The target is a DUF4286 domain-containing protein from Cyclobacteriaceae: MIVYNITISVDRKIEGEFIRWMKDTYIPMVLNTGYFFDYRFLRLLNHPEEGEGVNFATQFYAETMEKMMGFENQQAHLVQEALEKRFQGEFVFFRSLLESVD

The starting binder is a nanobody: QWQLVESGGGLVQAGGSLRLSCTASGFFDNVLFMGWYRQTAGNEREWVAAILDSGRTYYADSVKGRFTISRDNAKNTVYLQMNSLKPEDTAVYYCAALLPPVSKGSGPYRYWGQGTPVTVSS

The two are predicted to dock like this:
Amino acid sequence: MIVYNITISVDRKIEGEFIRWMKDTYIPMVLNTGYFFDYRFLRLLNHPEEGEGVNFATQFYAETMEKMMGFENQQAHLVQEALEKRFQGEFVFFRSLLESVD
Amino acid sequence: QWQLVESGGGLVQAGGSLRLSCTASGFFDNVLFMGWYRQTAGNEREWVAAILDSGRTYYADSVKGRFTISRDNAKNTVYLQMNSLKPEDTAVYYCAALLPPVSKGSGPYRYWGQGTPVTVSS
Repeated sequence: MIVYNITISVDRKIEGEFIRWMKDTYIPMVLNTGYFFDYRFLRLLNHPEEGEGVNFATQFYAETMEKMMGFENQQAHLVQEALEKRFQGEFVFFRSLLESVD
Repeated sequence: QWQLVESGGGLVQAGGSLRLSCTASGFFDNVLFMGWYRQTAGNEREWVAAILDSGRTYYADSVKGRFTISRDNAKNTVYLQMNSLKPEDTAVYYCAALLPPVSKGSGPYRYWGQGTPVTVSS
């Protein structure tokens, strides 16, 4: 199992708008690609020094690396462009891949 | 600036072997992964194999057991050993590096090599 993790920091002034858009647009967009079978959308409680804003982790779960790489190859640029178009200049982000070890 | 240069492509008969190399000029140890993709005429690039900085390797189902990805960090080089080649493996093979995200947009998060053509004759 592979976890596609996106850590996003946004300005506190737009936190409500960001959460709403992530839930209503971004997360459904990624799930509708069919590459991931589940997600988690989490606020980071202990991450203030990474930026001045509010930090979130959005995690998408893929069954295999092949599914993860299929998303990255075919869909990730479209999803990234949508995020950048909606919130240009108002966020920073960090991507990581995690593998289950259990 | 990252530059990726592939080599080792060529013409080979079915059942044969080739070894592709990809040499990176720049930061090798700060990538999310390095890997290989391939593209046939008229189709999208498809992922073939990846190697993480930890040394863990991953393969597309179509190449598992036949292809082996490895790296030599001292040379900033990633290899793809391709065995038991099939005509379906005919493609232009591209090396790629997926960078870790940065706090500010730093351009494309994935860099491509120029590609090295592989032809597998029946």

The site combines a helical face, bearing target Met65, Glu66, Met69, Glu72 and Asn73, with a strand running from Val92 to Glu99. The nanobody's framework lies against the helical face, while its three binding loops, CDR1 to CDR3, reach both helix and strand. Numbering is sequential along each chain and follows no antibody scheme. All structures and effects on binding described here come from computation, not experiment.

The first variant combines Leu32His, Tyr58Phe and Leu98Lys. In the starting baseline, binder Leu32 rests on target Leu97, Tyr58 touches target Met65 and hydrogen-bonds to Glu99, and Leu98 lies against target Glu72. The predicted verdict is a greatly impaired binder. No reliable bound arrangement emerges, so the damage cannot be traced to a particular contact.

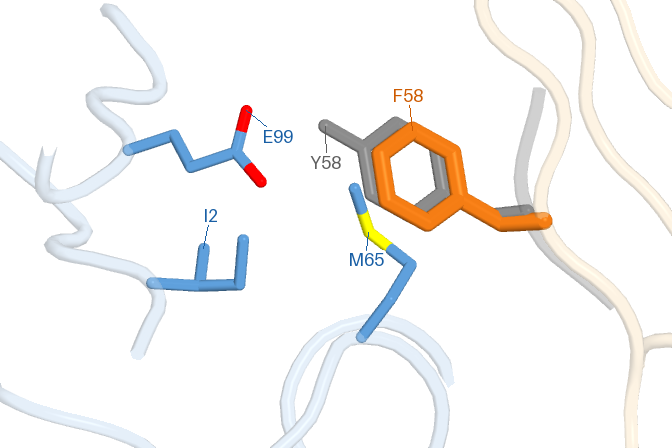
Tyr58Phe beside target Ile2, Met65 and Glu99, with the old side chain gray, the new one orange and target residues blue. Dashes in these pictures mark polar contacts in a single prediction; the text follows the consensus of the predictions, so the two can differ.

Arg110Asp reverses the charge of a CDR3 residue that forms a salt bridge with target Glu72. In models of the complex, this variant binds about as favorably as the baseline. The aspartate sits near a like charge, but binder Leu98 and Leu99 gain contacts with target Arg95, which may compensate. Arginine stays.

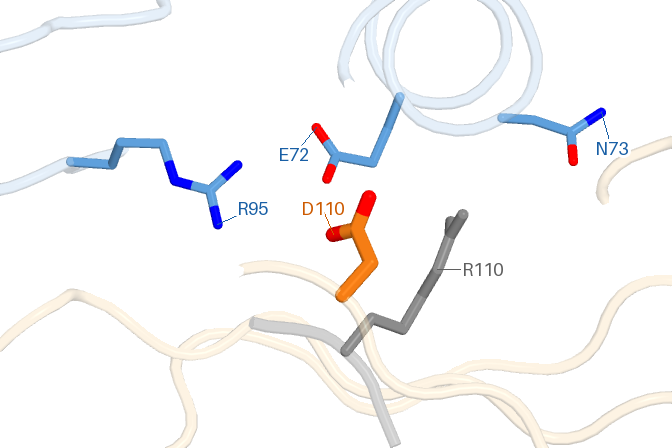
Arg110Asp with target Glu72, Asn73 and Arg95.

Pro101Thr replaces a CDR3 proline lying against target Phe94 and Arg95. The computed interface is better than the baseline's, and the edit is carried forward. Threonine hydrogen-bonds to the backbone of target Phe93, binder Leu99 gains a backbone hydrogen bond to target Arg95, and binder Pro100 meets target Phe94. Removing the rigid ring may let the loop settle along the strand.

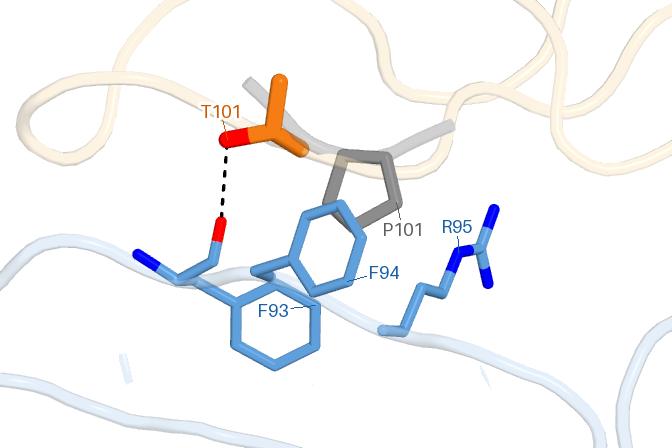
Pro101Thr with target Phe93, Phe94 and Arg95.

Leu32Glu, Tyr58Arg and Arg110Gln come together. The old leucine covers target Arg95 to Leu97, the tyrosine engages target Met65 and Glu99, and the arginine pairs with target Glu72. Computationally, the variant binds far less favorably than the baseline. It has no dependable placement on the target. Putting charges at two packing positions is a plausible cause, though neither edit is isolated.

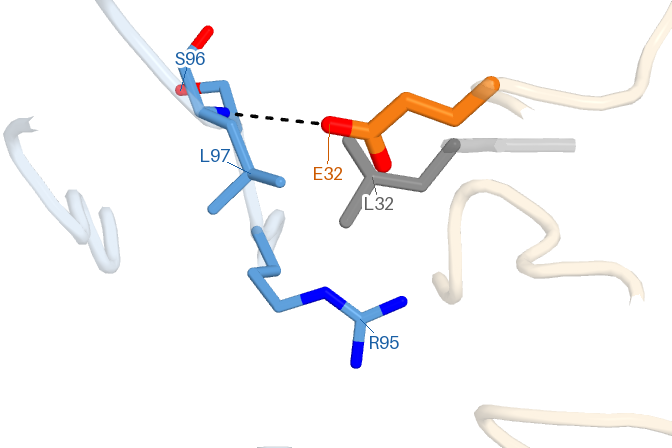
Leu32Glu with target Arg95, Ser96 and Leu97.

The next variant carries Phe33Trp, Pro100Glu and Val102Trp. Binder Phe33 touches target Met69, Pro100 touches target Phe94, and the backbones of Pro100 and Val102 pair with target Arg95 and Phe93, respectively. The predicted verdict is an improved binder, and all three edits enter the baseline. Those contacts persist, while Trp102 spreads over target Glu84, Gly89, Phe91 and Phe93, and binder Lys104 bonds to the backbone of target Gln88. The added aromatic surface may help, but the gain belongs to the set.

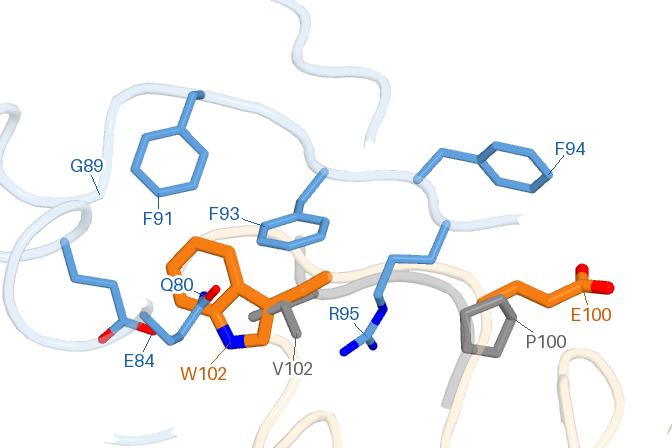
Val102Trp and Pro100Glu with target Glu84, Gly89, Phe91 and Phe93 to Arg95.

Tyr58Val shortens the CDR2 residue that touches target Met65 and hydrogen-bonds to Glu99. In the modelled complex, it binds far less favorably than the baseline. Valine contacts target Met65, Glu66 and Met69 but loses Glu99, and framework hydrogen bonds to target Asn73 and Gln74 disappear. Tyrosine probably helps position the whole binder by spanning helix and strand.

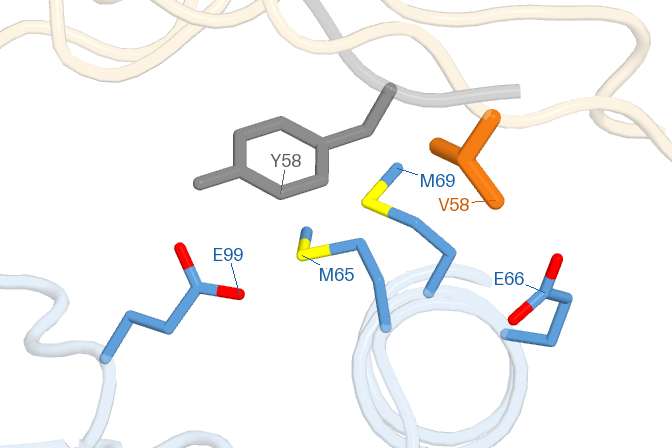
Tyr58Val with target Met65, Glu66, Met69 and Glu99.

Trp33Tyr changes the CDR1 ring resting on target Met69. The computed interface is about equal to the baseline's. Tyrosine keeps the methionine contact, suggesting that a smaller aromatic ring serves this flexible, nonpolar partner equally well. Tryptophan is retained.

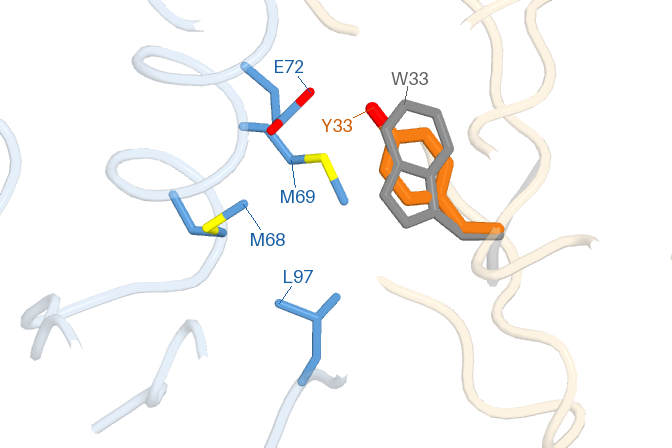
Trp33Tyr with target Met68, Met69, Glu72 and Leu97.

Leu32Tyr enlarges the CDR1 side chain that contacts target Arg95 and Leu97. Computationally, binding is far less favorable than at baseline. Tyrosine still touches Leu97 and adds a hydrogen bond to its backbone, but binder Leu98, Leu99 and Glu100 all lose contacts with target Arg95. The bulkier ring seems to disturb the neighboring CDR3, a cost that the new bond does not repay.

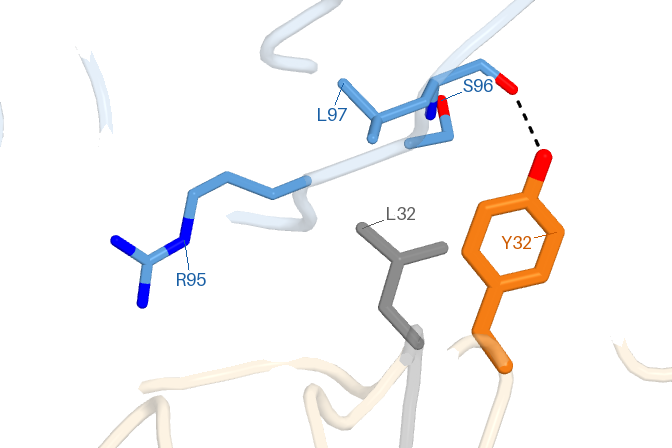
Leu32Tyr with target Arg95, Ser96 and Leu97.

Leu98Pro, Leu99Lys and Tyr109Gly alter CDR3 residues that all contact target Arg95, with Leu98 also touching target Glu72 and Tyr109 target Gln80. The prediction is a severely impaired binder. No convincing complex is found. Proline restricts the backbone and glycine loosens it, so the loop may lose its shape.

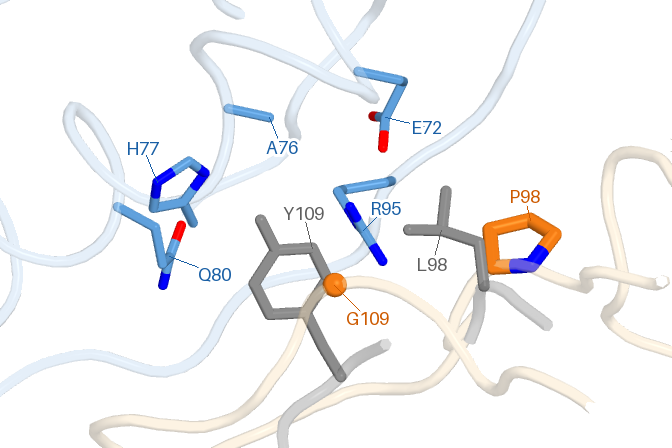
Tyr109Gly and Leu98Pro with target Glu72, Ala76, His77, Gln80 and Arg95.

Leu99Asp, Thr101Trp and Trp102Thr also fall in CDR3. Binder Leu99 bonds through its backbone to target Arg95, Thr101 now rests on target Phe94, and Trp102 covers the patch around target Phe91. In models, the variant binds about as favorably as the baseline, which stands. The backbone bonds at 99 and 102 survive, Trp101 covers target Val92 and Phe94, and Thr102 bonds to target Arg95. These additions may offset the lost packing.

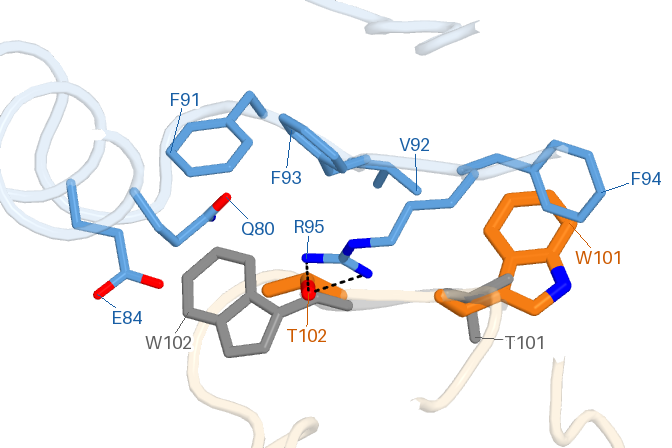
Trp102Thr and Thr101Trp with target Gln80, Glu84 and Phe91 to Arg95.

Glu100Leu removes the charge from a residue that touches target Phe94 and pairs with the backbone of Arg95. The computed interface roughly matches the baseline's. Leucine makes the same contacts, so the charge appears to matter little. Glutamate stays.

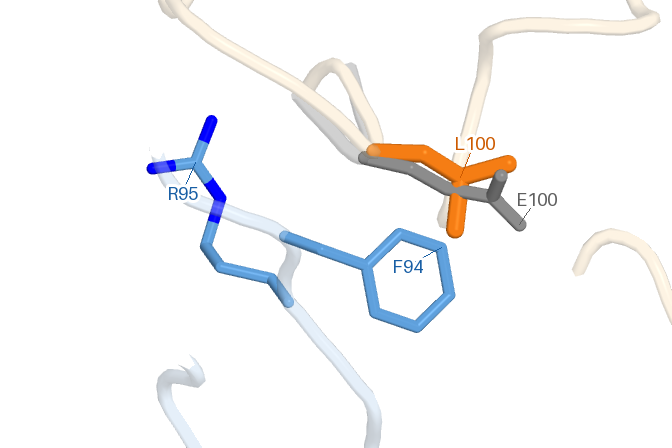
Glu100Leu with target Phe94 and Arg95.

Leu98Ser puts a small polar side chain where leucine lies against target Glu72 and Arg95. Computationally, the variant binds more favorably, and it becomes the baseline. Serine hydrogen-bonds to Arg95, while binder Trp33 gains contact with target Glu72 and binder Tyr37 with target Met69, although binder Arg56 loses its salt bridge to target Glu99. A compact hydroxyl probably suits these charged surroundings and leaves room for the helix to approach.

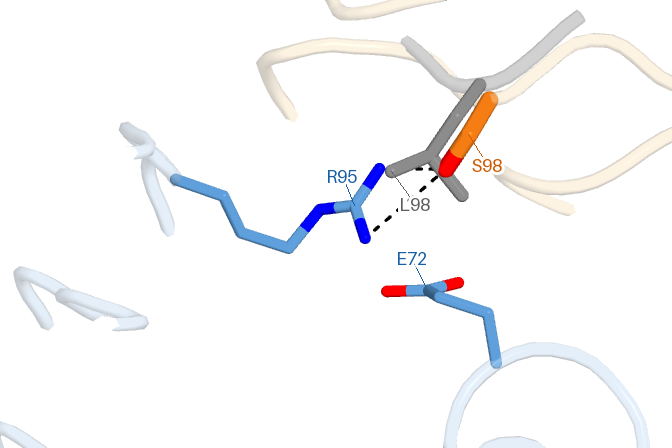
Leu98Ser with target Glu72 and Arg95.

Trp102Tyr exchanges the ring covering target Glu84, Gly89, Phe91 and Phe93. The predicted verdict is an equivalent binder. Tyrosine keeps both phenylalanine contacts and the backbone pairing, and it hydrogen-bonds to Glu84, perhaps making up for its smaller surface. The baseline is unchanged.

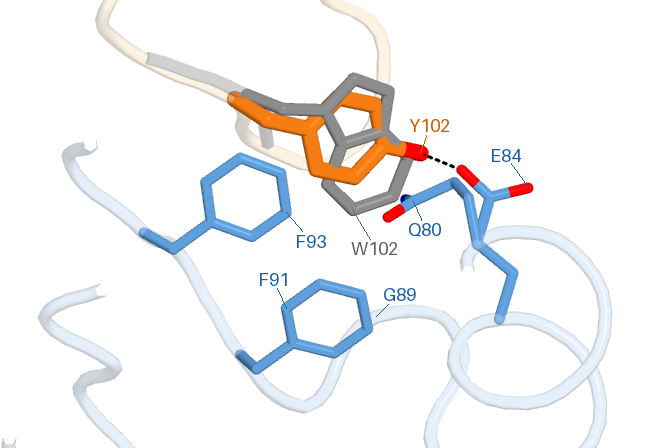
Trp102Tyr with target Gln80, Glu84, Gly89, Phe91 and Phe93.

Trp33Leu, Trp102Val and Lys104Arg are tested together. Binder Trp33 touches target Met69 and Glu72, Trp102 covers the target's Phe91 patch, and Lys104 meets target Gln88 and Gly89. In the modelled complex, the variant binds less favorably than the baseline. Leu33 keeps only Met69, Val102 trades the patch for target Gln80, and Arg104 keeps only Gly89. Binder Ser98 also loses its bond to target Arg95. Removing two large rings at once may be responsible.

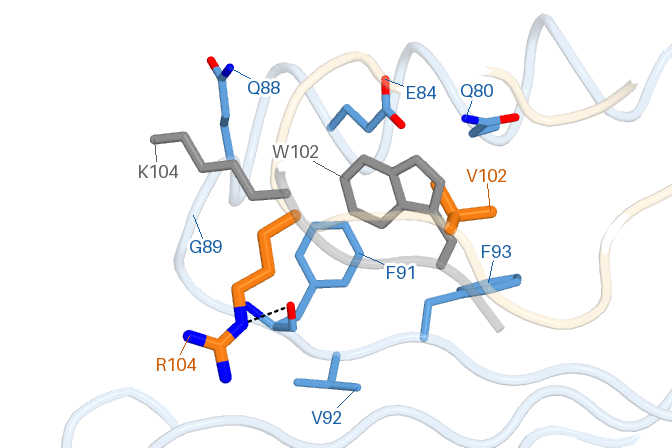
Trp102Val and Lys104Arg with target Gln80, Glu84, Gln88, Gly89 and Phe91 to Phe93.

Leu32Gly deletes the side chain resting on target Arg95 and Leu97. The computed interface is far worse than the baseline's. Glycine makes no lasting contact, and binder residues 98 to 100 lose their hydrogen bonds to Arg95. Since tyrosine causes a similar disruption, leucine's size and shape seem to support the pairing of CDR3 with the strand.

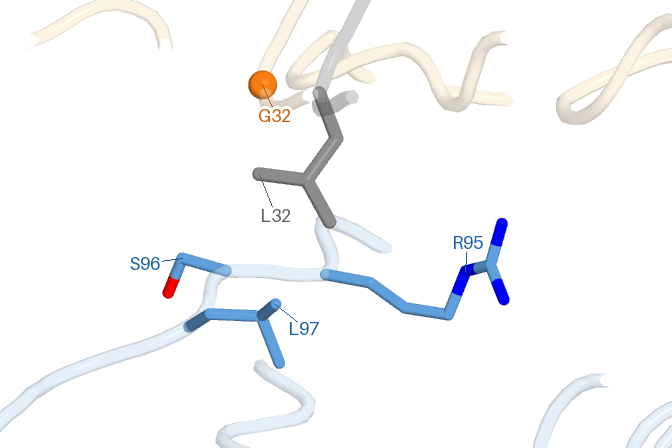
Leu32Gly with target Arg95, Ser96 and Leu97.

Tyr109Phe takes the hydroxyl from a ring touching target Gln80, Phe93 and Arg95. Computationally, the variant binds comparably to the baseline. These contacts all remain, suggesting that the ring does the work. Tyrosine is kept.

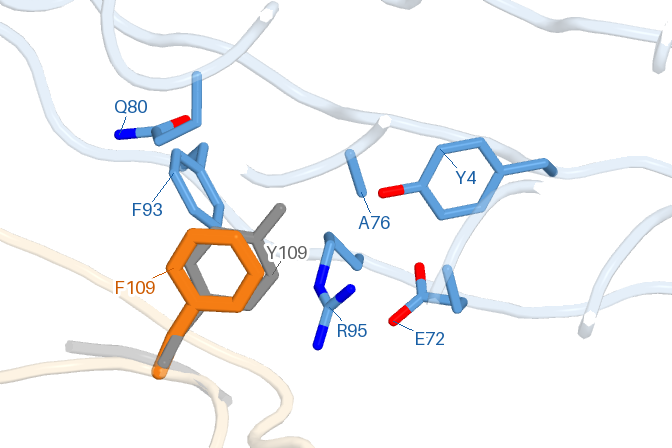
Tyr109Phe with target Tyr4, Glu72, Ala76, Gln80, Phe93 and Arg95.

Leu99Glu, Trp102Ala and Lys104Asn change residues that contact, respectively, target Arg95, the Phe91 patch, and the loop at Gln88 and Gly89. The prediction is an equivalent binder, so the baseline stands. Binder Glu99 keeps the backbone bond, Ala102 touches only target Phe93, and Asn104 has no stable partner. Binder Trp33 gains a hydrogen bond to target Glu72, but the contacts do not readily explain why so much lost packing is tolerated.

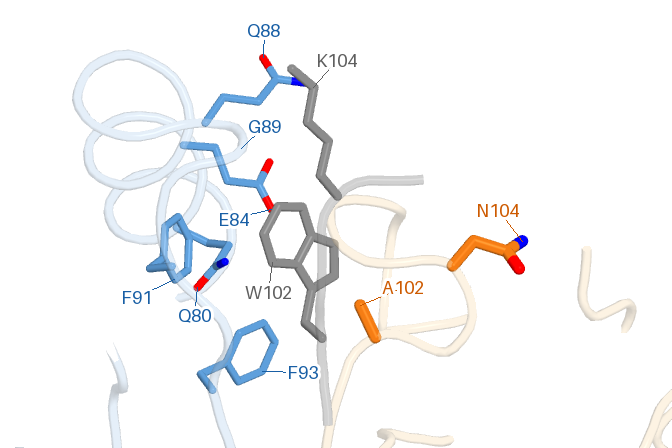
Trp102Ala and Lys104Asn with target Glu84, Gln88, Gly89, Phe91 and Phe93.

Ser98Gln lengthens the polar side chain that hydrogen-bonds to target Arg95. In models, this variant binds less favorably than the baseline. Glutamine bonds to target Glu72 instead, and binder Trp33 loses its contact there. Polarity alone seems insufficient: like leucine, glutamine may be too large for this spot.

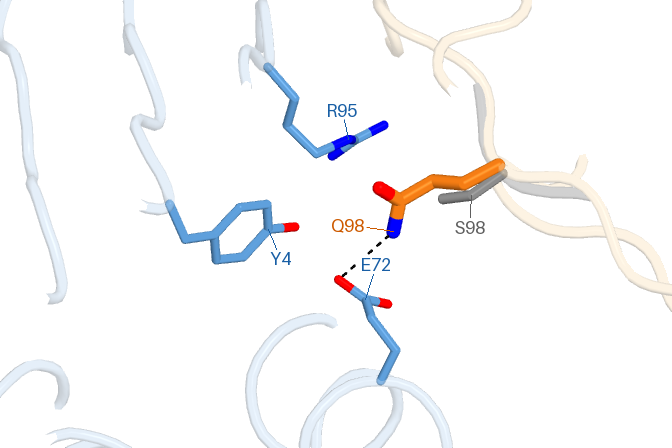
Ser98Gln with target Tyr4, Glu72 and Arg95.

The best design carries Phe33Trp, Leu98Ser, Pro100Glu, Pro101Thr and Val102Trp. Its interface is modelled with confidence, and it is predicted to bind far better than the start. Its sequence is: QWQLVESGGGLVQAGGSLRLSCTASGFFDNVLWMGWYRQTAGNEREWVAAILDSGRTYYADSVKGRFTISRDNAKNTVYLQMNSLKPEDTAVYYCAASLETWSKGSGPYRYWGQGTPVTVSS

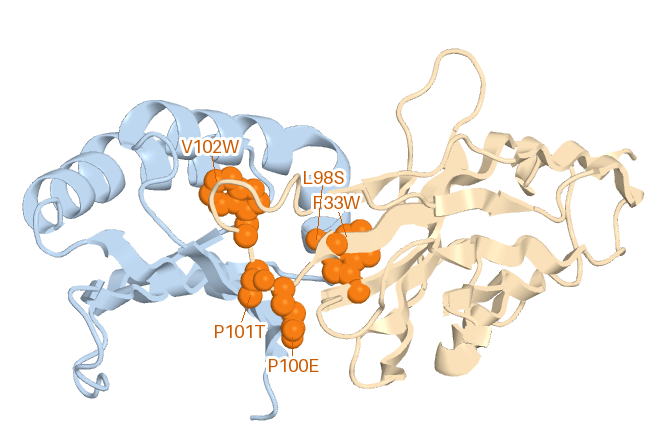
The final complex, with the target pale blue, the binder pale orange and side chains that differ from the start as orange spheres.

The predictions favor a binder that holds the target's helix and strand together. Along the strand, they favor CDR3 backbone bonds to target Phe93 and Arg95, supported by a small hydrogen-bonding residue at binder position 98, threonine over proline at 101, and a medium-sized nonpolar leucine at 32. Against the helix, the best model places binder Trp33, Tyr37 and Trp47 on target Met69, while binder Tyr58 links target Met65 to Glu99. Either tested ring serves at binder position 109, and positions 99, 100 and 102 accept varied side chains, though much of that evidence comes from combined edits. The predictions argue against glycine or a bulky ring at 32, valine at 58, larger side chains at 98, and the combinations that strip the rings from both 33 and 102 or put proline at 98 with glycine at 109.